Student: Which surface of the probable tautomerase YusQ from Bacillus subtilis does this nanobody have to cover?

The target is: PFVQIHLRSGRSEVWLQKLSRTIHQSMIEEINVPEDDYFQVIRQYEKSEFFYDPFYLQVERTDELIYIHFTLKQSRTTEQKKALYRSIASRIHSELGVRKEDVFIMLAGNQDEDWSFGNGRAQMIE

The starting nanobody is: QLQLVESGGGLVQAGGSMRLSCAASGTLDIIAMGWHRQAPGKQRELVARIHRGGTNYDDSVKGRFTISRDNTKNTVYLQMNSLKVEDTAVYYCAAYVRNPDSYGGSYDKYWGQGTQVTVSS

Structure prediction before any mutation:
């Protein structure tokens, strides 16, 4: 999987490292990601670059909102995805103090042929 | 500046009904309005909120309370039916105003002075 994490600026390096590991741990446990299958980016934004609706679908959001965008092979069940959402929100809340309402998750599924892990090769179908 | 003028409230017997209203005045960009309540010794809690995307109710009032908004005014109403003694509290109107320093979704909350609702058995 590839994970893109977007949030407002203002967190320490240690906090961001913990956020990254916290998300990865949920992926290991809930969707069977290997420990070394760890590919993430974190982007921090100024207030003029970060937009959200405060109440869409009856969820009250704040400037502490974290967008987490996954690209992963489309082989997980709906129940695995739901477990992933719950685990990520719970761990981020307990370990980092972010409200569960401020954890926003999107999954985009793809296929084995859609990956090149380097050297211009498609390792997953070779 | 925003001013919230609450009306309604008072004493009612259990099983009865009551309607609260709250009128907002000012030029601020109000994105939601709602009601919170605070019983003696408890924290202020959300009762109901209304915004363009719909409504939100606390589970304890679903089916009994209805929030509505007059589209021609910045006025919100709370219709309270089948009232119970545990609904006794100070009810506060809330307005959620878009933060002028933010483009993203940040808001400030403004509170009314509160109105007492007492439900007697």
């Amino acid at each position: 999987p590839f994970v893109q994490i977007h949030l407002r600026s203002g967190r320490s390096e240690v906090w961001l490292q913990k956020l990254s590991r916290t998300i990865h741990q949920s992926m290991i446990e809930e969707i069977n990601v290997p420990e070394d299958d760890y590919f993430q980016v974190i982007r921090q934004y100024e207030k003029s670059e970060f937009f959200y609706d405060p109440f869409y679908l009856q969820v009250e959001r704040t400037d502490e909102l974290i967008y987490i965008h996954f690209t992963l092979k489309q082989s997980r069940t709906t129940e695995q995805k739901k477990a992933l959402y719950r685990s990520i929100a719970s761990r981020i809340h307990s370990e980092l103090g972010v409200r569960k309402e401020d954890v926003f998750i999107m999954l985009a599924g793809n296929q084995d042929e859609d990956w090149s892990f380097g050297n211009g090769r498609a390792q997953m179908i070779e | 500046q925003l001013q919230l003028v609450e009306s309604g409230g008072g004493l009612v017997q259990a099983g009865g009904s009551m309607r609260l209203s709250c009128a907002a005045s000012g030029t601020l960009d109000i994105i939601a309005m709602g009601w919170h309540r605070q019983a003696p010794g408890k924290q202020r809690e959300l009762v109901a909120r209304i915004h363009r995307g719909g409504t939100n109710y606390d589970d304890s009032v679903k089916g009994r309370f209805t929030i509505s908004r007059d589209n021609t005014k910045n006025t919100v109403y709370l219709q309270m039916n089948s009232l119970k003694v545990e609904d006794t509290a100070v009810y506060y109107c809330a307005a959620y105003v878009r933060n002028p320093d933010s483009y993203g979704g940040s808001y400030d909350k403004y509170w009314g002075q509160g109105t007492q609702v007492t439900v007697s058995s």

Tutor: Mostly a stretch of loop from K47 to D63, mixing aromatic, polar and charged side chains, plus R8 on a strand. Numbering is sequential along each chain, with no antibody scheme. Every structure and outcome here comes from computation rather than measurement. Each round mutates the template, meaning the best design so far.

Student: Rate H51N, R52K and N56A together as positive, negative or null for affinity.

Tutor: Positive, by prediction, so this becomes the template. The starting nanobody has no convincing placement on the target. Now, in CDR2, N51 hydrogen bonds to target Q58, A56 grazes it, and K52 makes no lasting contact. Asparagine's amide plausibly suits glutamine's, but the mutations share the credit.

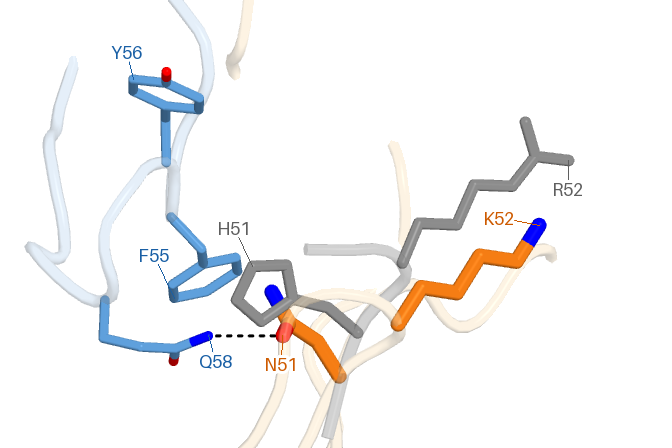
H51N and R52K with target F55, Y56 and Q58; old side chains are gray, new ones orange and target residues blue. Dashes in these pictures mark polar contacts in a single prediction; the description keeps to bonds found in a majority of the models.

Student: Would ordering G53T with T55N give me a better binder?

Tutor: No, an equivalent one is predicted, and the template stays. G53's backbone hydrogen bond to target Q58 gives way to a light touch, position 55 remains marginal, and N51 loses its bond to Q58. The contacts don't explain why those losses are tolerated.

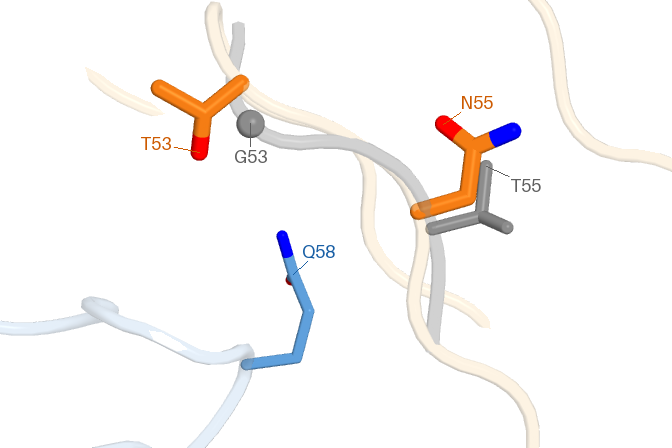
G53T and T55N with target Q58.

Student: If I drop the variant with N51H, Y103V and G104T, am I missing a better binder?

Tutor: No, drop it; predicted binding declines, and no reliable pose remains. In the template, N51 bonds to target Q58, while in CDR3, Y103 rests against target S48 and F51, and G104 skims F50, F51 and Y52. Any of the mutations could be responsible.

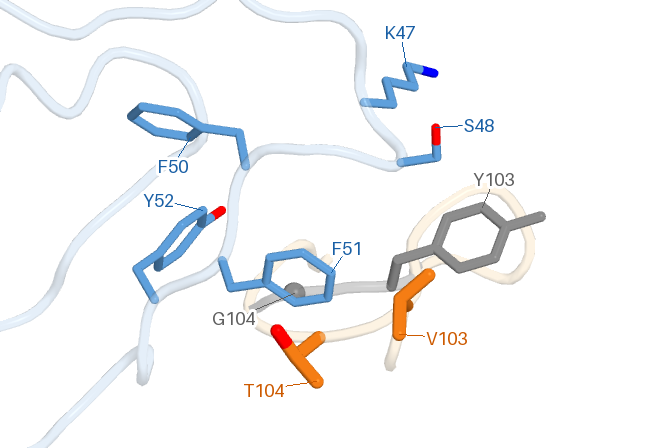
Y103V and G104T with target K47, S48, F50, F51 and Y52.

Student: What are D29S, N51H and G105T likely to do to binding?

Tutor: The prediction is that they diminish it. Position 29 stays out of steady contact, and H51 lies against target F55 instead of bonding to Q58. T105 packs against target F51 and Y52, with a backbone bond to Y52 replacing glycine's backbone-to-backbone pairing. Binder S106 loses its bond to Y52, and a new salt bridge from binder D101 to target K47 apparently doesn't compensate.

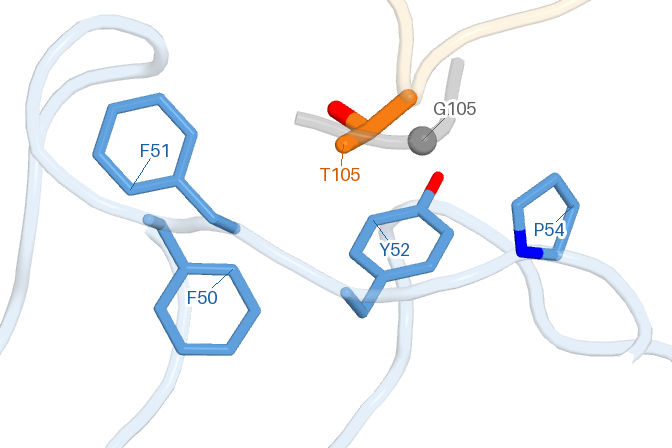
G105T with target F50, F51, Y52 and P54.

Student: How does binding shift, if at all, with G104T alone?

Tutor: It is computed to shift downward. Where glycine skims target F50 through Y52, threonine leans on target K47. Binder R49 and G54 gain hydrogen bonds to target Q58, but G105 and S106 lose their backbone bonds to Y52. Perhaps the branched side chain pulls CDR3 out of alignment here.

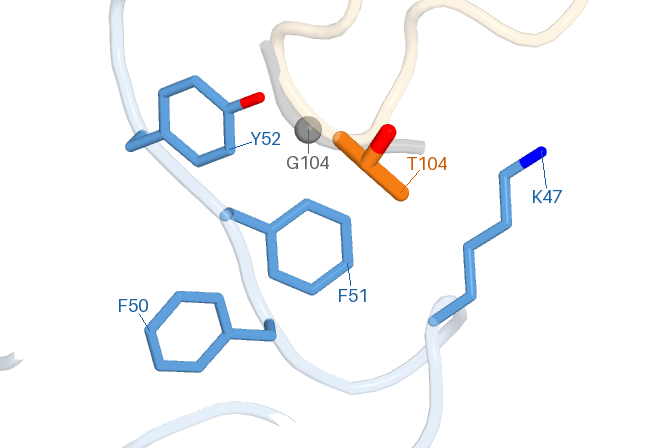
G104T with target K47, F50, F51 and Y52.

Student: How would you rate G104L, Y107S and K109Y for affinity?

Tutor: Strongly negative in the prediction, with no dependable pose. Besides enlarging G104, this removes Y107's ring, which lies against target P54 and E60, its hydrogen bond to E60, and K109's salt bridge to E60. Stripping that acid of partners may hurt, though leucine's bulk could too.

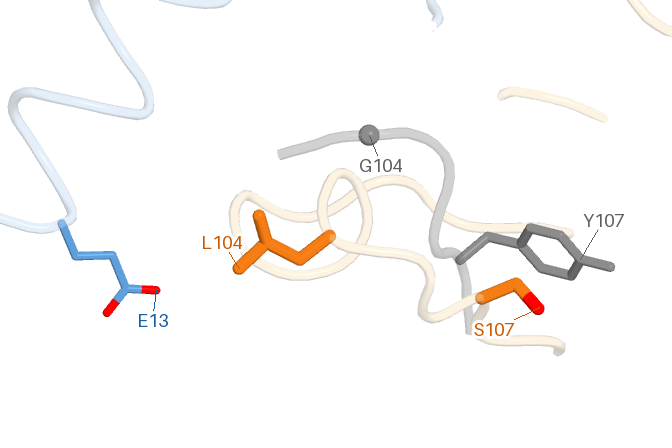
Y107S and G104L with target E13, the old binder laid onto the new pose.

Student: Would N51H with G54E give me a better binder than I have now?

Tutor: No, a worse one is expected. H51 again trades the bond to target Q58 for packing against F55, and position 54 brushes target L57 instead of Q58. Binder T55 gains a backbone bond to Q58, while G105 loses its pairing with target Y52. Every return to H51 has fared worse, though never as a lone mutation.

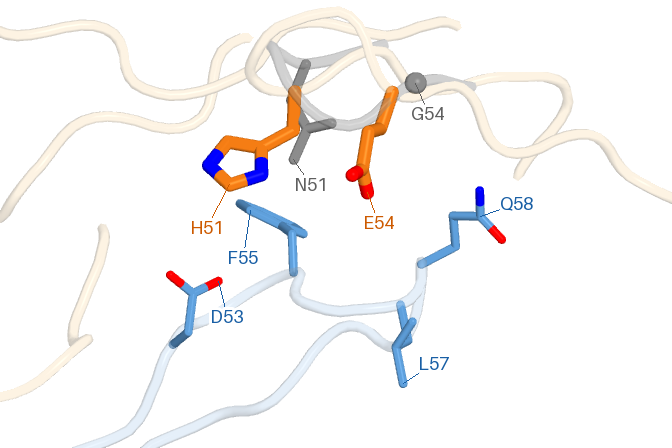
N51H and G54E with target D53, F55, L57 and Q58.

Student: I'm tempted to drop S102D with G104T. Would I miss a better binder?

Tutor: Yes, keep it; it is predicted to bind better and becomes the template. S102 has no stable contact, whereas D102 forms a salt bridge with target K47. T104 goes beyond glycine's light touch, hydrogen bonding to K47, packing against K47 and F51, and pairing backbones with Y52. Binder S106 also bonds to K47, although it and G105 lose their bonds to Y52, and Y103 leaves target S48. Since G104T alone fares worse, aspartate makes the difference here, perhaps by holding the lysine where threonine can use it.

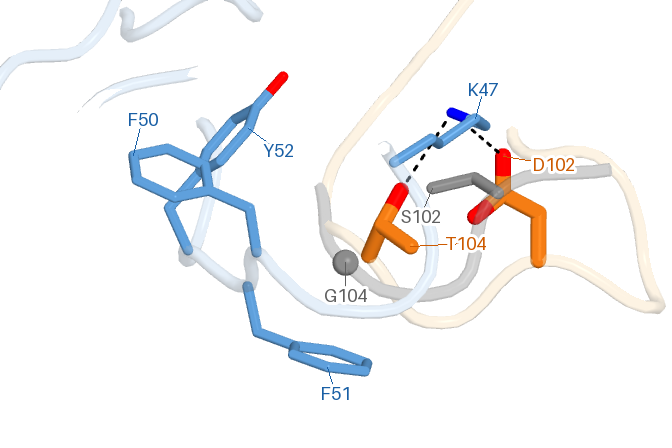
S102D and G104T with target K47, F50, F51 and Y52.

Student: What's Y96F with T104S likely to do?

Tutor: Weaken predicted binding. F96 packs against target F55 as tyrosine does. S104 keeps the backbone pairing with target Y52 and contact with K47, but loses the K47 hydrogen bond and F51 packing. Binder R49 and G53 gain bonds to target Q58, and G105 to Y52, without rescuing it. Threonine's methyl may matter, but so might tyrosine's hydroxyl.

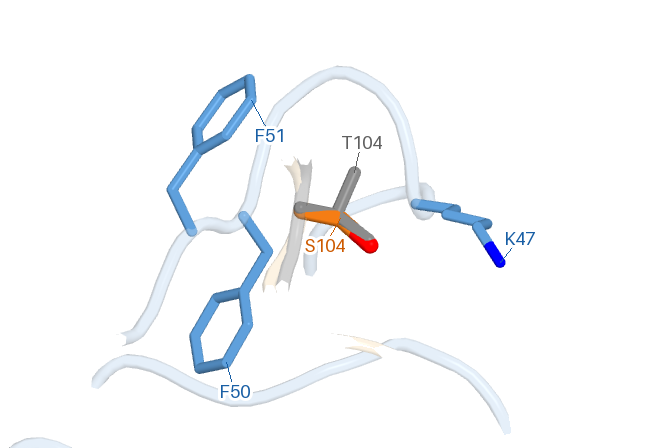
T104S with target K47, F50 and F51.

Student: Could you tell me how binding shifts with R49L and G105Y?

Tutor: Sharply downward, as modelled, leaving no trustworthy pose. R49 lies against target F55 and forms a salt bridge with E60, which leucine cannot do. G105 just grazes target Y52 and P54, where a tyrosine might not fit. Either could explain the fall.

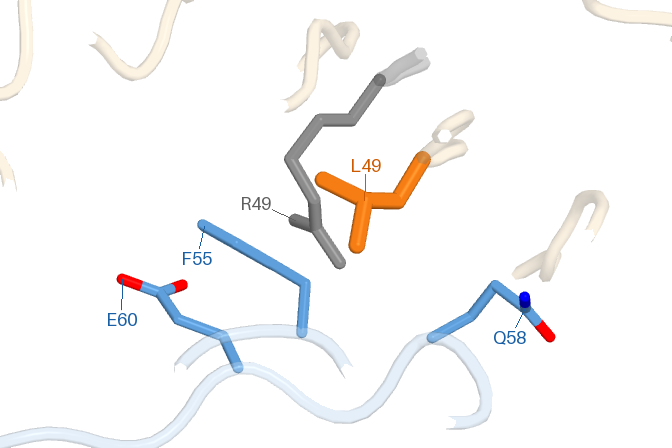
R49L with target F55, Q58 and E60.

Student: Positive, negative or null for I31M, G54T and Y96W?

Tutor: Null for predicted affinity, so the template stays. Position 31 moves from target F55 to P54, position 54 still brushes Q58, and W96 keeps F55 while adding packing and a hydrogen bond to E60. Binder N51 swaps its Q58 bond for F55 packing, and Y107 stops packing against E60, while R49 and G105 gain bonds to target Q58 and Y52 respectively. Gains and losses seem to cancel.

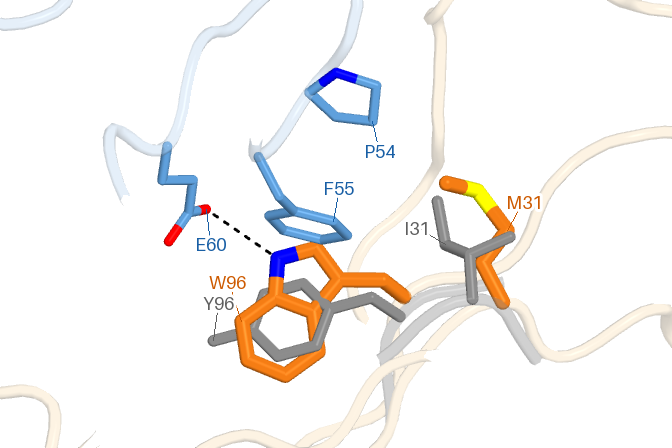
Y96W and I31M with target P54, F55 and E60.

Student: Would ordering A56E with T104W get me a better binder?

Tutor: No, a far worse one by prediction, and its placement is uncertain. In the template, A56 sits against target Q58, and T104 fits among K47, F51 and Y52. Tryptophan may be too bulky, or glutamate too long and charged; this round can't separate them.

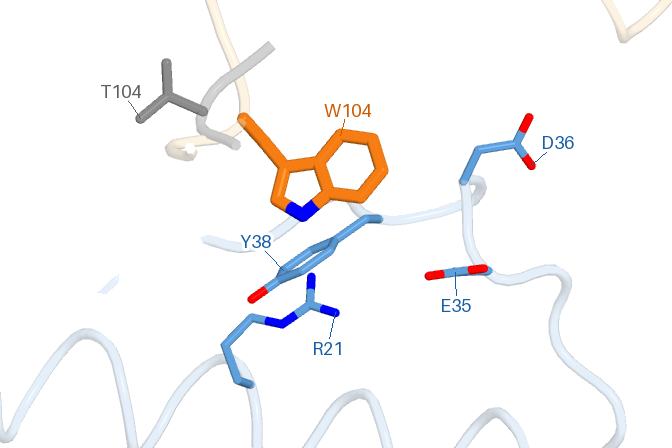
T104W with target R21, E35, D36 and Y38, the old binder laid onto the new pose.

Student: Would leaving R49V with T55N off the panel cost me a better binder?

Tutor: No, computed binding falls steeply, and no credible pose emerges. Valine lacks the reach and charge that R49 uses on target F55 and E60. T55 only grazes Q58, and T55N is tolerated alongside G53T, so losing arginine is the likelier cause.

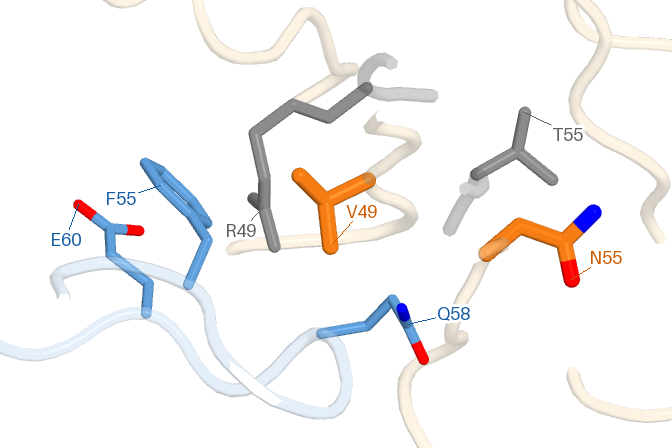
R49V and T55N with target F55, Q58 and E60.

Student: What's G53Y likely to do to binding?

Tutor: It is expected to diminish it. Glycine lightly touches target Q58; tyrosine finds no steady partner, and binder N51 loses its Q58 bond. Other rounds lose that bond without penalty, and threonine is tolerated at 53, so the large ring may disturb CDR2 in ways the contacts don't show.

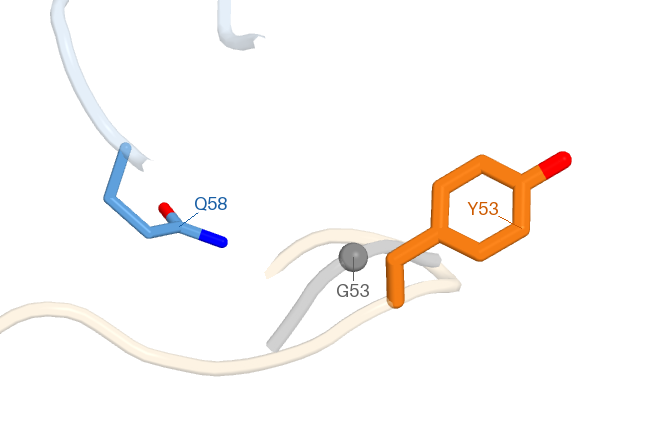
G53Y with target Q58.

Student: How does binding shift, if at all, with N99E?

Tutor: Slightly upward in the prediction, making this the template. Neither asparagine nor glutamate holds a target contact, though binder G105 gains a backbone hydrogen bond to target Y52. Any benefit is presumably indirect, perhaps through the shape of CDR3.

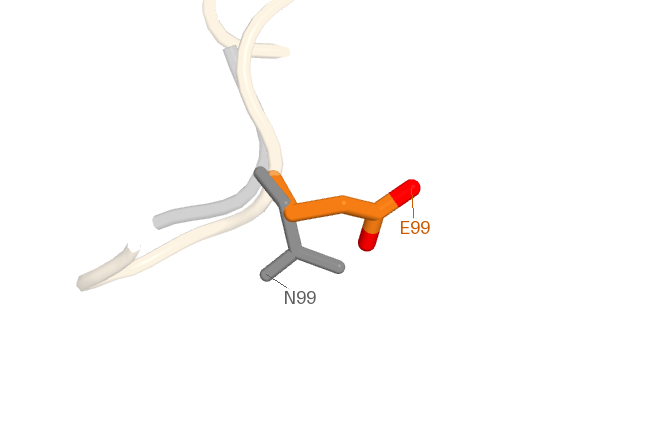
N99E, with no target residue close enough to be drawn.

Student: Which design is best overall?

Tutor: The one carrying H51N, R52K, N56A, N99E, S102D and G104T. It is predicted to bind far better than the start, with moderate confidence in its interface.

Its sequence is: QLQLVESGGGLVQAGGSMRLSCAASGTLDIIAMGWHRQAPGKQRELVARINKGGTAYDDSVKGRFTISRDNTKNTVYLQMNSLKVEDTAVYYCAAYVREPDDYTGSYDKYWGQGTQVTVSS

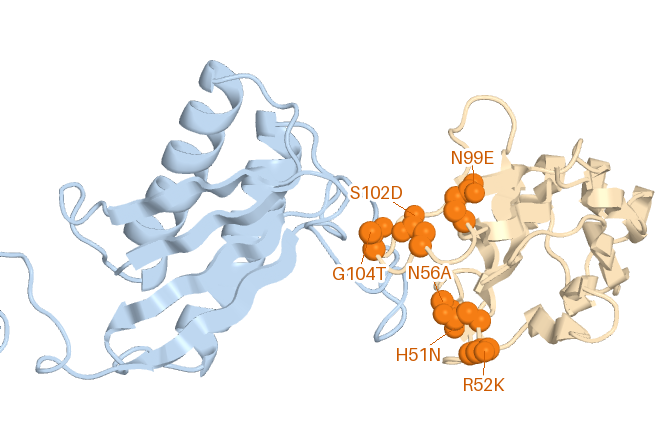
The whole final complex, with the target pale blue, the binder pale orange and side chains that differ from the start as orange spheres.

Student: So what does this target want from a binder?

Tutor: The predictions favor surrounding target F55 with nonpolar surface, supplied by binder I31, A32, Y96 and the long side chain of R49. Target E60 suits positive charges at binder 49 and 109, plus a tyrosine at 107, which also rests on target P54 and bonds to R61's backbone. Target Q58 is served by a small amide at binder 51 and an alanine at 56.

Around target K47, they favor an aspartate at binder 102 together with threonine at 104, supported by S106, which bonds to target K47 and D63. The binder's backbone at 104 and 105 holds target Y52.

They disfavor threonine at 104 without that aspartate, and tyrosine at 53. On the less direct evidence of combined mutations, they also argue against replacing R49, losing Y107 and K109, restoring histidine at 51, or crowding 104 and 105 with large side chains.